Side-chain preferences of a minibinder against an N-acetyltransferase domain

The target is an N-acetyltransferase domain-containing protein from Pseudomonadota, possibly just one domain of it.

Target sequence: METRIRLATQDDIEAIFAIRTAVAQNHLSREQLSALGITADAIAERMGESPCVWLAQVDGVPVAFAMVDLDTGEVFALFVLPAHENLGLGRQLLAVAETALFERHDTLFLITGGRAHIRANGFYQRQGWSKVNTVDGDDVRYEKRKVH

Its binding site combines hydrophobic patches with many acidic side chains, and faces a helical minibinder of 87 residues.

Starting binder: MTKEEIVREALEILEKNKNDKEKLEEYAKEYILGEGEENSRLRRAVGHAILFADINEIIELLKDIKDSEEKINKFLELYDQLRKGMI

The predicted pose of the binder on its target:
């Protein structure tokens, strides 16, 4: 089994949506993503502006991705298909995202929410992120500072 | 600011600046990066929508929800699902 992390290109946008819409735990349809403004065209435009999406592949098949917002310092998305959990792909994707964001920011942030927060808490904390507050409803804000 | 005030403010920004992508990105960044403000989750949701959405579609969305806390809360429920369950 061969794993690979790489920068996504515009040819990967359909795979990114396939991964995002296949997760059962926090499922959103493509129509629901569109209602939030997250469309293939919007993602293509963001990728054309800066390198902001990475894929994880298993035997050449995309099974996970991370997306950042380089302007704000946010890890915007990090998703792994359930069948490919526990392969360290989430950790590897987060590391690449952090490296890219720390080139521009001293403090990174992410918001994660819902009932997955216990699992997400352990994962982000093990990667050196600190919970800094709970915001409206279930949302949890994490931050990570650059070490000099 | 109340939820309705946030949506109405965003709608004014969008309508005034609909052909100025750079300025819309500046406002979206302000909404996303806001700290310690009341209804910060709604501000982030609106900010992300401004960044990603087709401008005419997001204008129509905000017009539909601007006067109804119930509709605004439904929009937030979709945003919540976007943010849940990473890993």
């Amino acid at each position: 089994m061969e794993t690979r992390i790489r920068l996504a290109t515009q040819d990967d946008i359909e795979a990114i949506f396939a991964i995002r819409t296949a997760v059962a735990q926090n499922h959103l349809s493509r129509e629901q993503l569109s209602a939030l403004g997250i469309t293939a065209d919007a993602i293509a435009e963001r990728m054309g502006e800066s390198p902001c999406v990475w894929l994880a592949q298993v035997d050449g098949v995309p099974v996970a991705f991370a997306m950042v917002d380089l302007d704000t310092g946010e890890v915007f998305a990090l998703f792994v298909l359930p069948a490919h959990e526990n392969l360290g792909l989430g950790r590897q994707l987060l590391a690449v995202a952090e490296t890219a964001l720390f080139e521009r920011h001293d403090t990174l942030f992410l918001i994660t929410g819902g009932r997955a927060h216990i699992r997400a808490n352990g994962f982000y904390q093990r990667q050196g992120w600190s919970k800094v507050n709970t915001v409206d409803g279930d949302d949890v804000r994490y931050e990570k500072r650059k070490v000099h | 600011m109340t939820k309705e005030e946030i949506v109405r403010e965003a709608l004014e920004i969008l309508e005034k600046n609909k052909n100025d992508k750079e300025k819309l990105e500046e406002y979206a960044k302000e909404y996303i990066l806001g700290e310690g403000e009341e209804n910060s989750r709604l501000r982030r949701a609106v900010g992300h929508a401004i960044l990603f959405a087709d401008i005419n579609e997001i204008i129509e969305l905000l017009k539909d929800i601007k006067d109804s806390e119930e509709k605004i809360n439904k929009f937030l429920e979709l945003y919540d699902q976007l943010r849940k369950g990473m890993i």

At the outset, binder helix 2 lies by the target's Glu45 and Glu49, and helix 3 meets target Glu74, Phe76, Asp136 and Asp139. Helix 5 rests on target Leu28, Leu36 and Ile38, and the binder's tail reaches target Leu78 and Phe123.

All structures and outcomes here come from computation, with no assay behind them. Each candidate is built on and compared with the baseline, meaning the best design so far.

1. The R41Q/H48M candidate is predicted to lose affinity for the target. In the baseline, binder Arg41 lies against target Asp136 and Asp139, while binder His48 hydrogen-bonds to target Glu74 and touches Phe76. The candidate cannot be placed reliably, so its contacts are unknown and either mutation could be responsible.

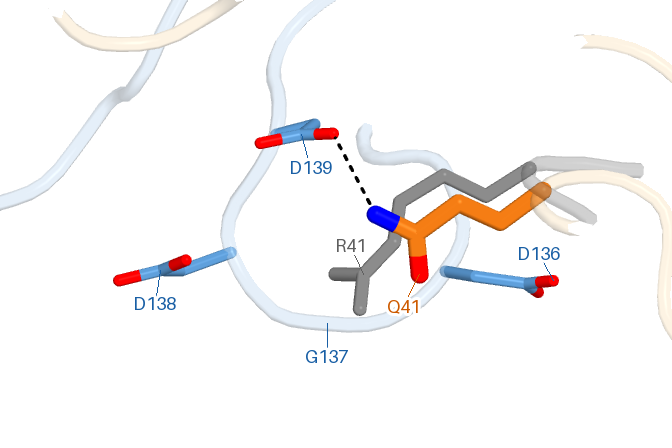
R41Q beside target Asp136 and Asp139, with the old side chain gray, the new one orange and target residues blue. Each close-up shows one of several predicted models, with close polar atoms joined by dashes; some don't hold up in repeat predictions, and the text doesn't count them.

2. For R41F with A53G, the prediction is much weaker affinity. Phenylalanine removes a positive charge beside the target's aspartates, and glycine removes a methyl group from a binder loop touching target Gly37. The loop may become too flexible, but there is no dependable bound structure to check.

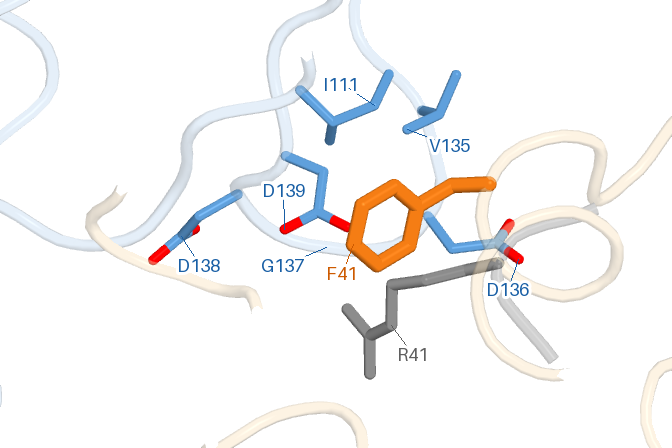
R41F, overlaid on the earlier design's pose, near target Ile111, Asp136 and Asp139.

3. The H48V/L61V candidate is expected to bind more weakly than the baseline. Valine cannot reproduce binder His48's hydrogen bond to target Glu74, whereas binder Leu61, in helix 4, only grazes target Ala35. Both histidine replacements fare poorly, suggesting that it matters, though neither is tested alone or gives a trustworthy pose.

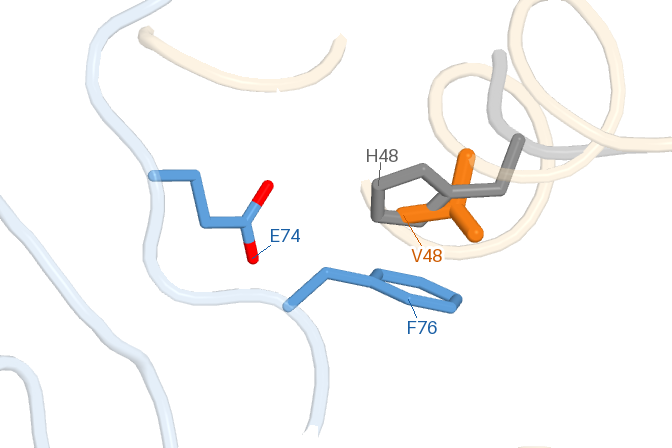
H48V beside target Glu74 and Phe76.

4. L51I/G85R versus the baseline: equivalent in predicted binding. Binder Ile51, in helix 3, makes firmer contact with target Arg46 than leucine does, while position 85 in helix 5 stays marginal even as arginine. Small gains and losses elsewhere may cancel, and neither mutation is kept.

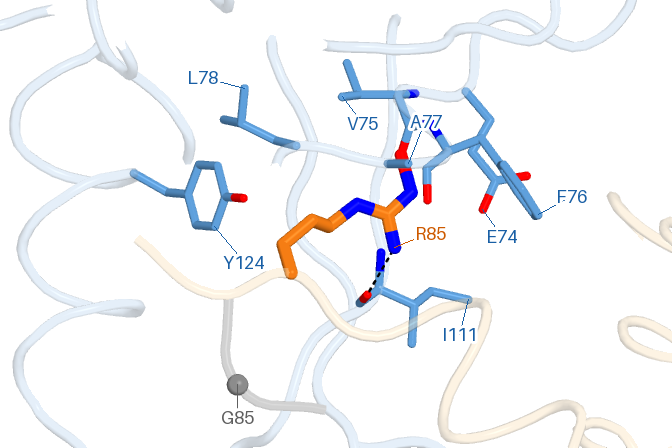
G85R near target Phe76, Leu78 and Tyr124, with the old binder overlaid on the new pose.

5. Next comes I87V, whose computed binding is on par with the baseline's. At the binder's tip, valine still meets target Leu78 and Phe123. It loses target Val80 but adds a backbone hydrogen bond with target Leu78, which may offset its shorter reach.

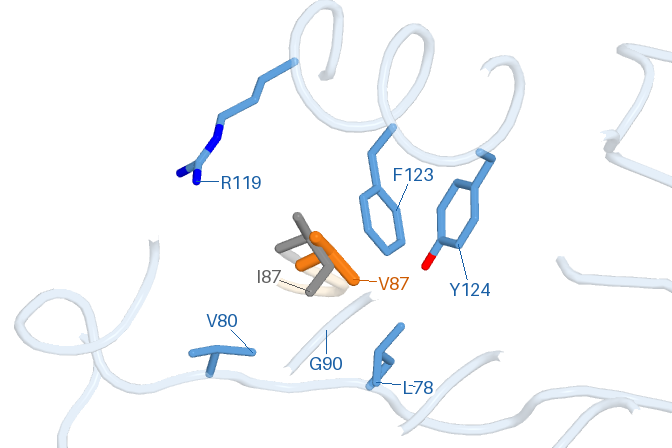
I87V among target Leu78, Val80 and Phe123.

6. I87F is likely a wash, by prediction. The ring also keeps target Leu78 and Phe123 while losing Val80. This end of the binder seems to accept hydrophobic side chains of several sizes, and its Ile87 stays.

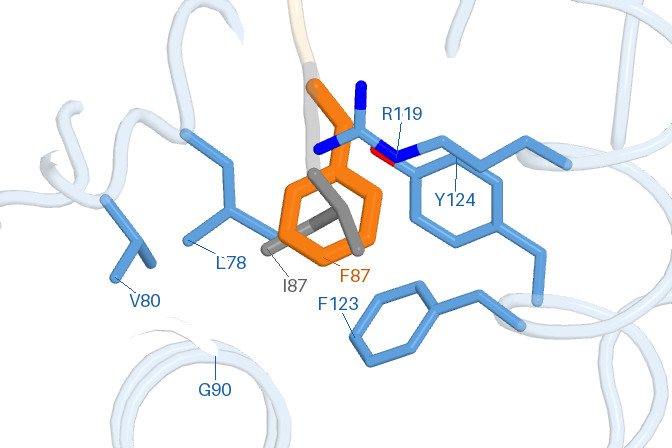
I87F among target Leu78, Val80 and Phe123.

7. The L33N/F52R candidate is predicted to keep the baseline's affinity. Binder position 33 trades packing on target Phe109 for a hydrogen bond to Arg141. Binder position 52 gives up target Ile43, Arg46 and Met67, keeps Phe76, and forms salt bridges with Asp69 and Glu74. Polar contacts apparently replace hydrophobic ones without net profit, so the baseline stands.

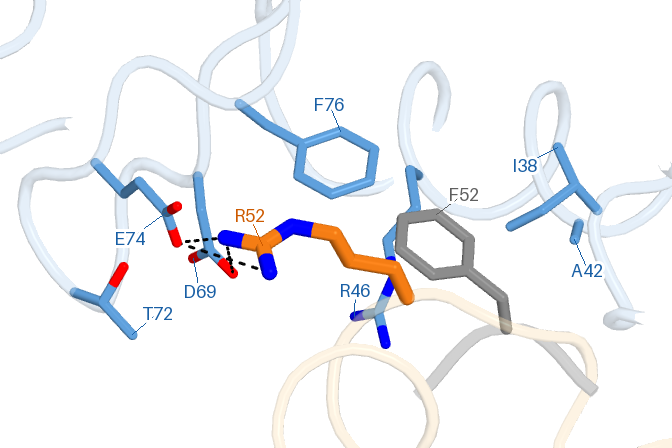
F52R near target Asp69, Glu74 and Phe76.

8. For E25R, the prediction is improved affinity. Binder Glu25, in helix 2, sits near the like charge of target Glu49, whereas arginine forms salt bridges with target Glu49 and Asp71. Turning repulsion into attraction plausibly outweighs the new proximity to positively charged target Arg46. E25R enters the baseline.

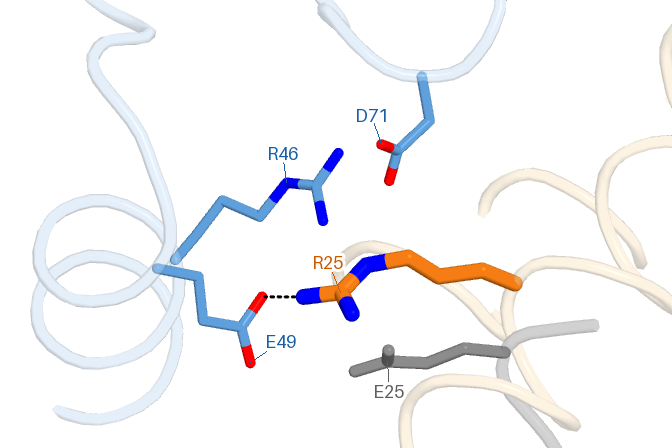
E25R near target Arg46, Glu49 and Asp71.

9. The L33V/S40Y candidate is expected to show weaker binding than the baseline. Binder Ser40, in helix 3, hydrogen-bonds to target Asp136, while tyrosine instead leans on target Ile111 and Val135. Binder position 33 shifts from target Phe109 to Thr72. Either exchange could account for the loss.

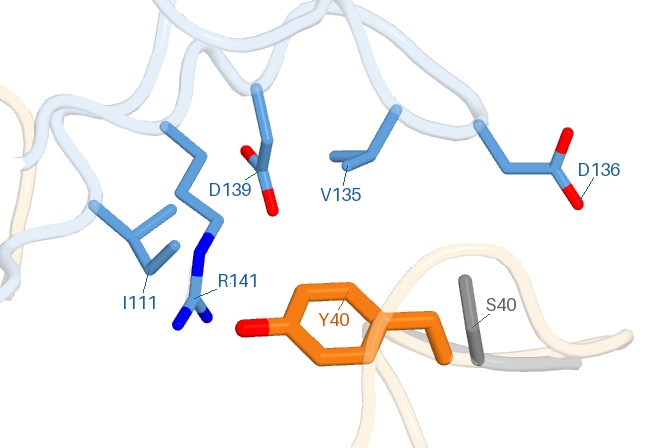
S40Y near target Ile111, Val135 and Asp136.

10. L82A versus the baseline: weaker in predicted binding. Binder Leu82, in helix 5, nestles among target Leu28, Ile38 and Phe76. Alanine only skims this region, probably leaving a hydrophobic hollow underfilled.

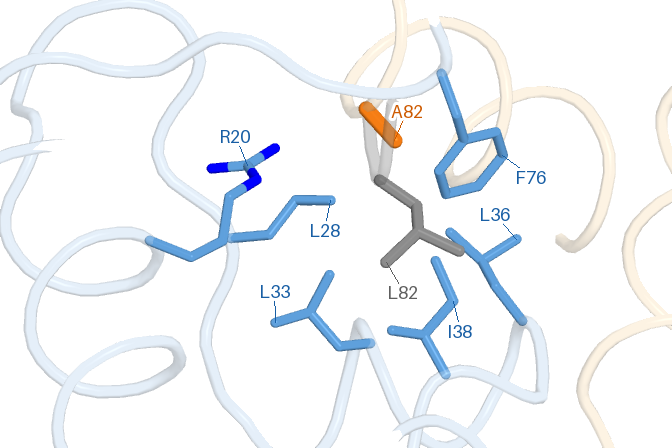
L82A among target Leu28, Leu36, Ile38 and Phe76.

11. Next comes F75V/Q81K, whose computed binding is far stronger than the baseline's. In helix 5, binder Val75 largely withdraws from target Leu36. Binder Lys81 retains glutamine's backbone hydrogen bond to target Arg20 and contact with Leu28, and adds Asn26. Binder Arg83 also gains a salt bridge to target Asp139. These modest shifts do not fully explain so large a gain, or show which mutation supplies it. Both are carried forward.

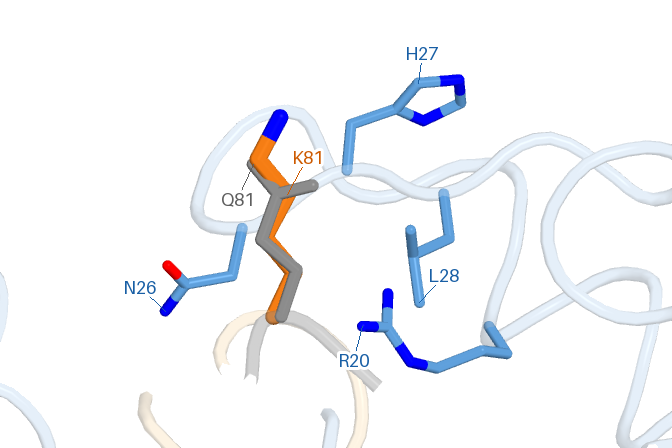
Q81K near target Arg20, Asn26 and Leu28.

12. L14V is predicted to be a setback. Neither side chain at this helix 1 position makes lasting contact with the target, yet binder Lys21 and Leu51 lose packing on target Glu45 and Asp69, respectively. The effect may be indirect, through the binder's own fold.

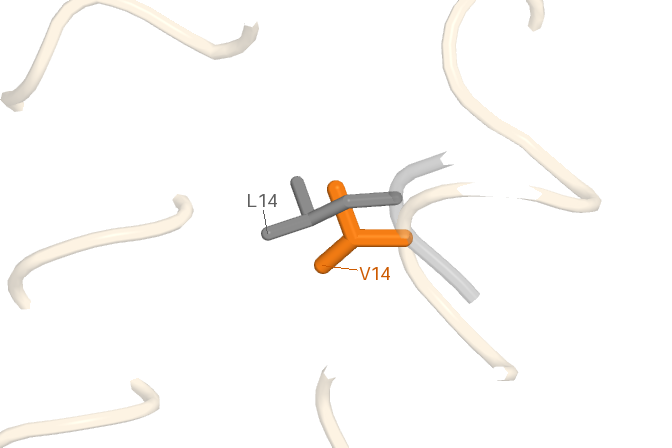
L14V, with no target residue close enough to draw.

13. The R41F/L51T candidate is predicted to gain affinity. Binder Phe41 stays against target Asp136 without arginine's backbone hydrogen bond, and binder Thr51 eases away from target Asp69, which binder Phe52 now touches. Binder Arg44 switches its salt bridge from target Asp139 to Asp136. Credit cannot be divided, and both mutations join the baseline. Suspicion in candidate 2 now falls more on A53G, although the backgrounds differ.

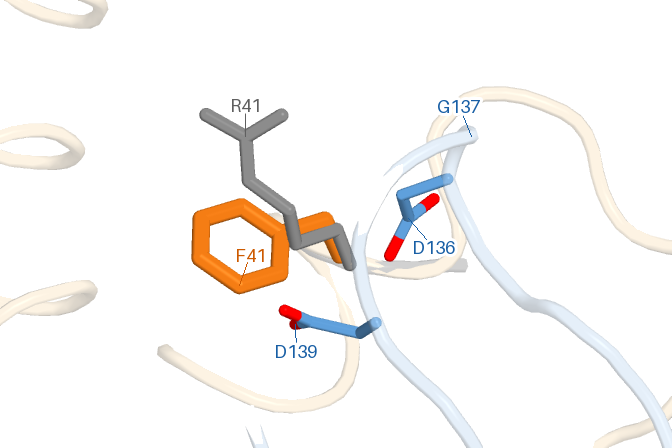
R41F beside target Asp136, Gly137 and Asp139.

14. For A49L, the prediction is sharply weakened affinity. Binder Ala49, in helix 3, has no consistent target contact, and the leucine candidate has no reliable placement. The larger side chain may disrupt packing within the binder.

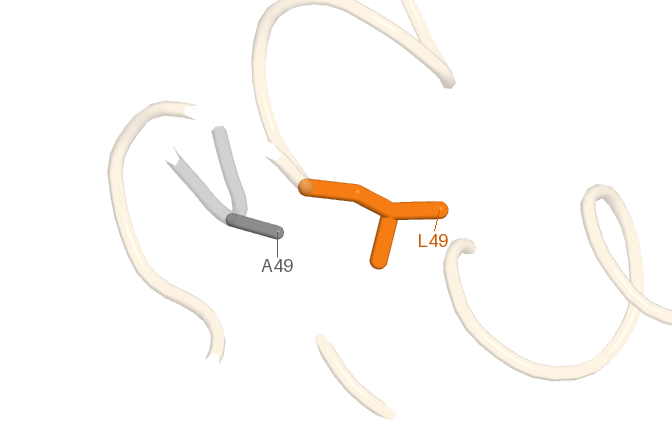
A49L, with no target residue within drawing range.

15. The L82K candidate is expected to bind far more weakly than the baseline. Binder Leu82 here contacts target Leu28, Leu36, Ile38 and Phe76. No convincing complex emerges with lysine, plausibly because burying a charge among these nonpolar groups is costly.

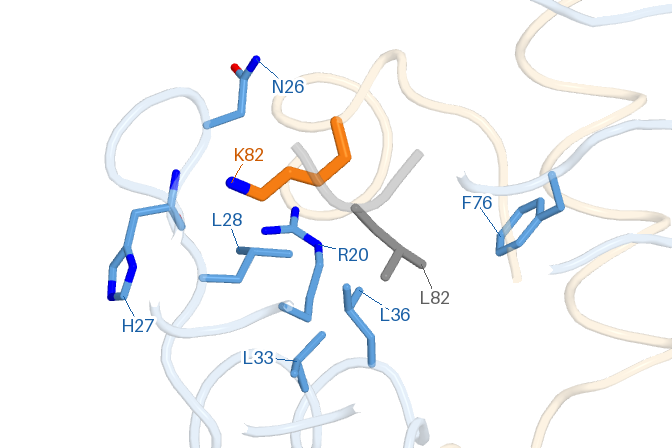
L82K, overlaid on the earlier design's pose, near target Leu28, Leu36 and Phe76.

16. L61F/K81H versus the baseline: far weaker in predicted binding. Binder position 61 still only brushes target Ala35, and binder His81 keeps the contacts with target Arg20 and Leu28 while also touching Asn26. The contacts do not explain the drop.

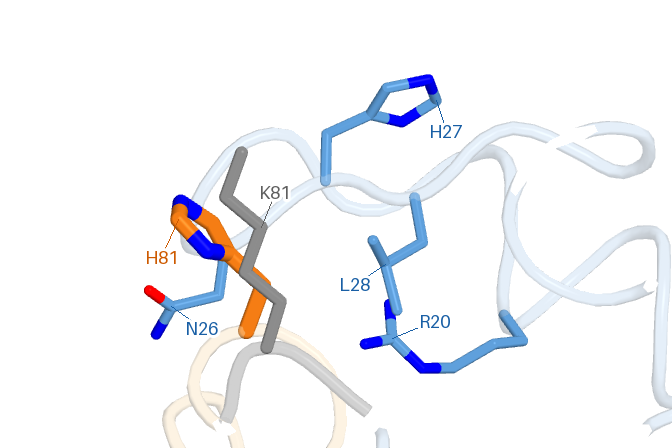
K81H near target Arg20, Asn26 and Leu28.

17. Next comes E57L, whose computed binding is stronger than the baseline's. In helix 4, binder Glu57 hardly reaches target Gly37, whereas leucine settles against it. Glycine leaves its backbone exposed, which may suit a nonpolar neighbor better than a carboxylate. Binder Arg83 also exchanges its salt bridge with target Asp139 for one with Glu74, and engages target Phe76. E57L is carried forward.

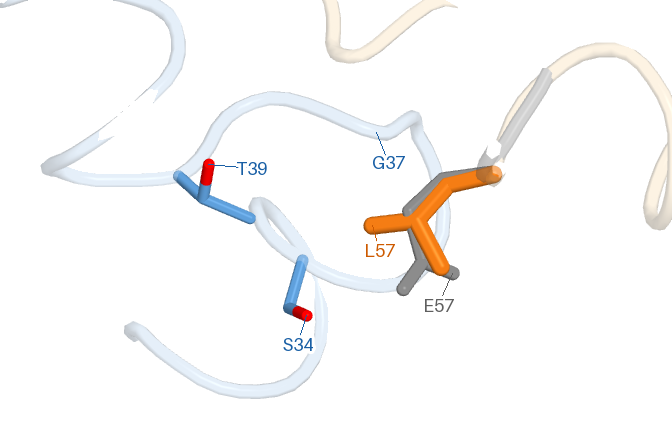
E57L near target Ser34, Gly37 and Thr39.

18. F41D/L78A is likely a wash, by prediction. Binder Asp41 keeps phenylalanine's contact with target Asp136 and adds a backbone hydrogen bond, but brings like charges together. Binder Ala78 retains target Leu36 and loses Gln32. The effects may balance, and neither mutation is kept.

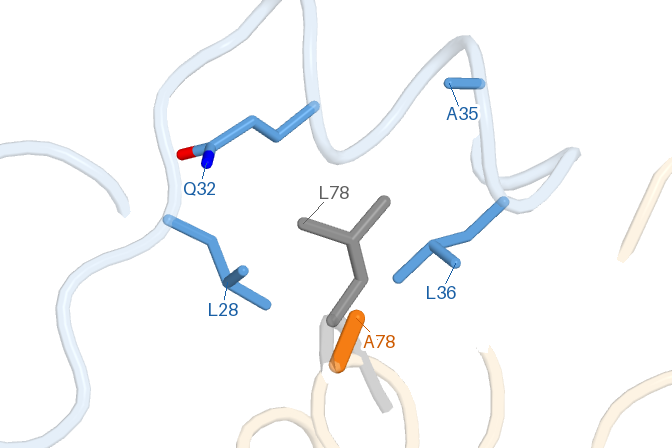
L78A near target Gln32 and Leu36.

19. The I32F/L82Y candidate is predicted to lose a great deal of affinity. Binder position 32 loses contact with target Thr72, and binder Tyr82 keeps target Leu28 and Leu36 but loses Ile38. Its neighbor Arg83 loses the salt bridge to target Glu74 and packing on Phe76. A poorly fitting tyrosine would agree with the other results at position 82, though I32F may contribute.

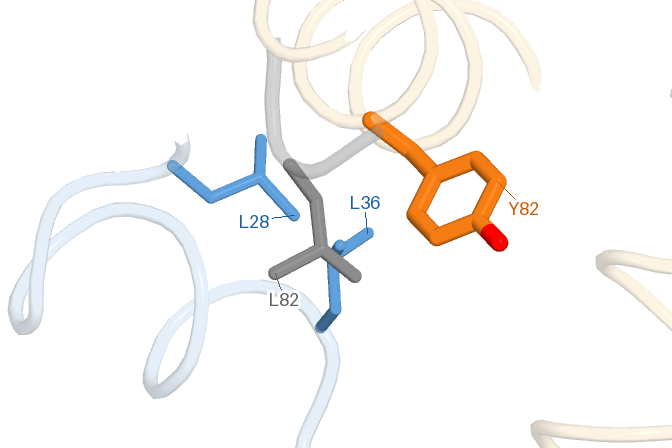
L82Y beside target Leu28 and Leu36, with the old binder overlaid on the new pose.

The best design overall is candidate 17, carrying E25R, R41F, L51T, E57L, F75V and Q81K. It ranks far above the start in predicted binding, and its interface is modelled with confidence.

Final binder: MTKEEIVREALEILEKNKNDKEKLREYAKEYILGEGEENSFLRRAVGHAITFADINLIIELLKDIKDSEEKINKVLELYDKLRKGMI

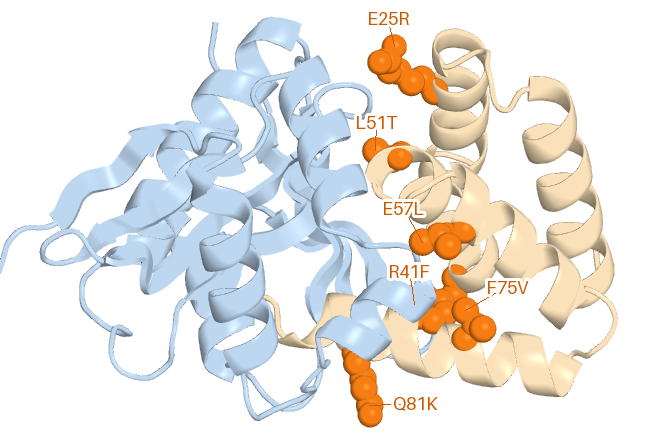
The final complex, with the target pale blue, the binder pale orange and side chains that differ from the start as orange spheres.

The predictions favor a binder that combines fitted hydrophobic groups with well-placed positive charge. The clearest preferences, each isolated by a single mutation, are binder Leu82 in the target's Leu28/Leu36/Ile38 patch, binder Arg25 facing target Glu49 and Asp71, and binder Leu57 against target Gly37. The binder's Val75 with Lys81, and Phe41 with Thr51, are favored as pairs. Binder His48, Phe52 and Arg83 cover the target's Glu74/Phe76 region, which appears to suit side chains offering both packing and polar contacts. Arginine is tolerated at binder position 52 alongside L33N, and position 87 accepts valine, isoleucine or phenylalanine.

The predictions disfavor glutamate at binder position 25, and a small or positively charged residue, and possibly a bulky aromatic one, at 82. They also disfavor enlarging binder Ala49 or trimming Leu14, even though neither steadily touches the target. Replacing binder Ile32, Ser40, His48, Ala53 or Leu61 deserves caution, with the reservation that this evidence comes only from paired mutations.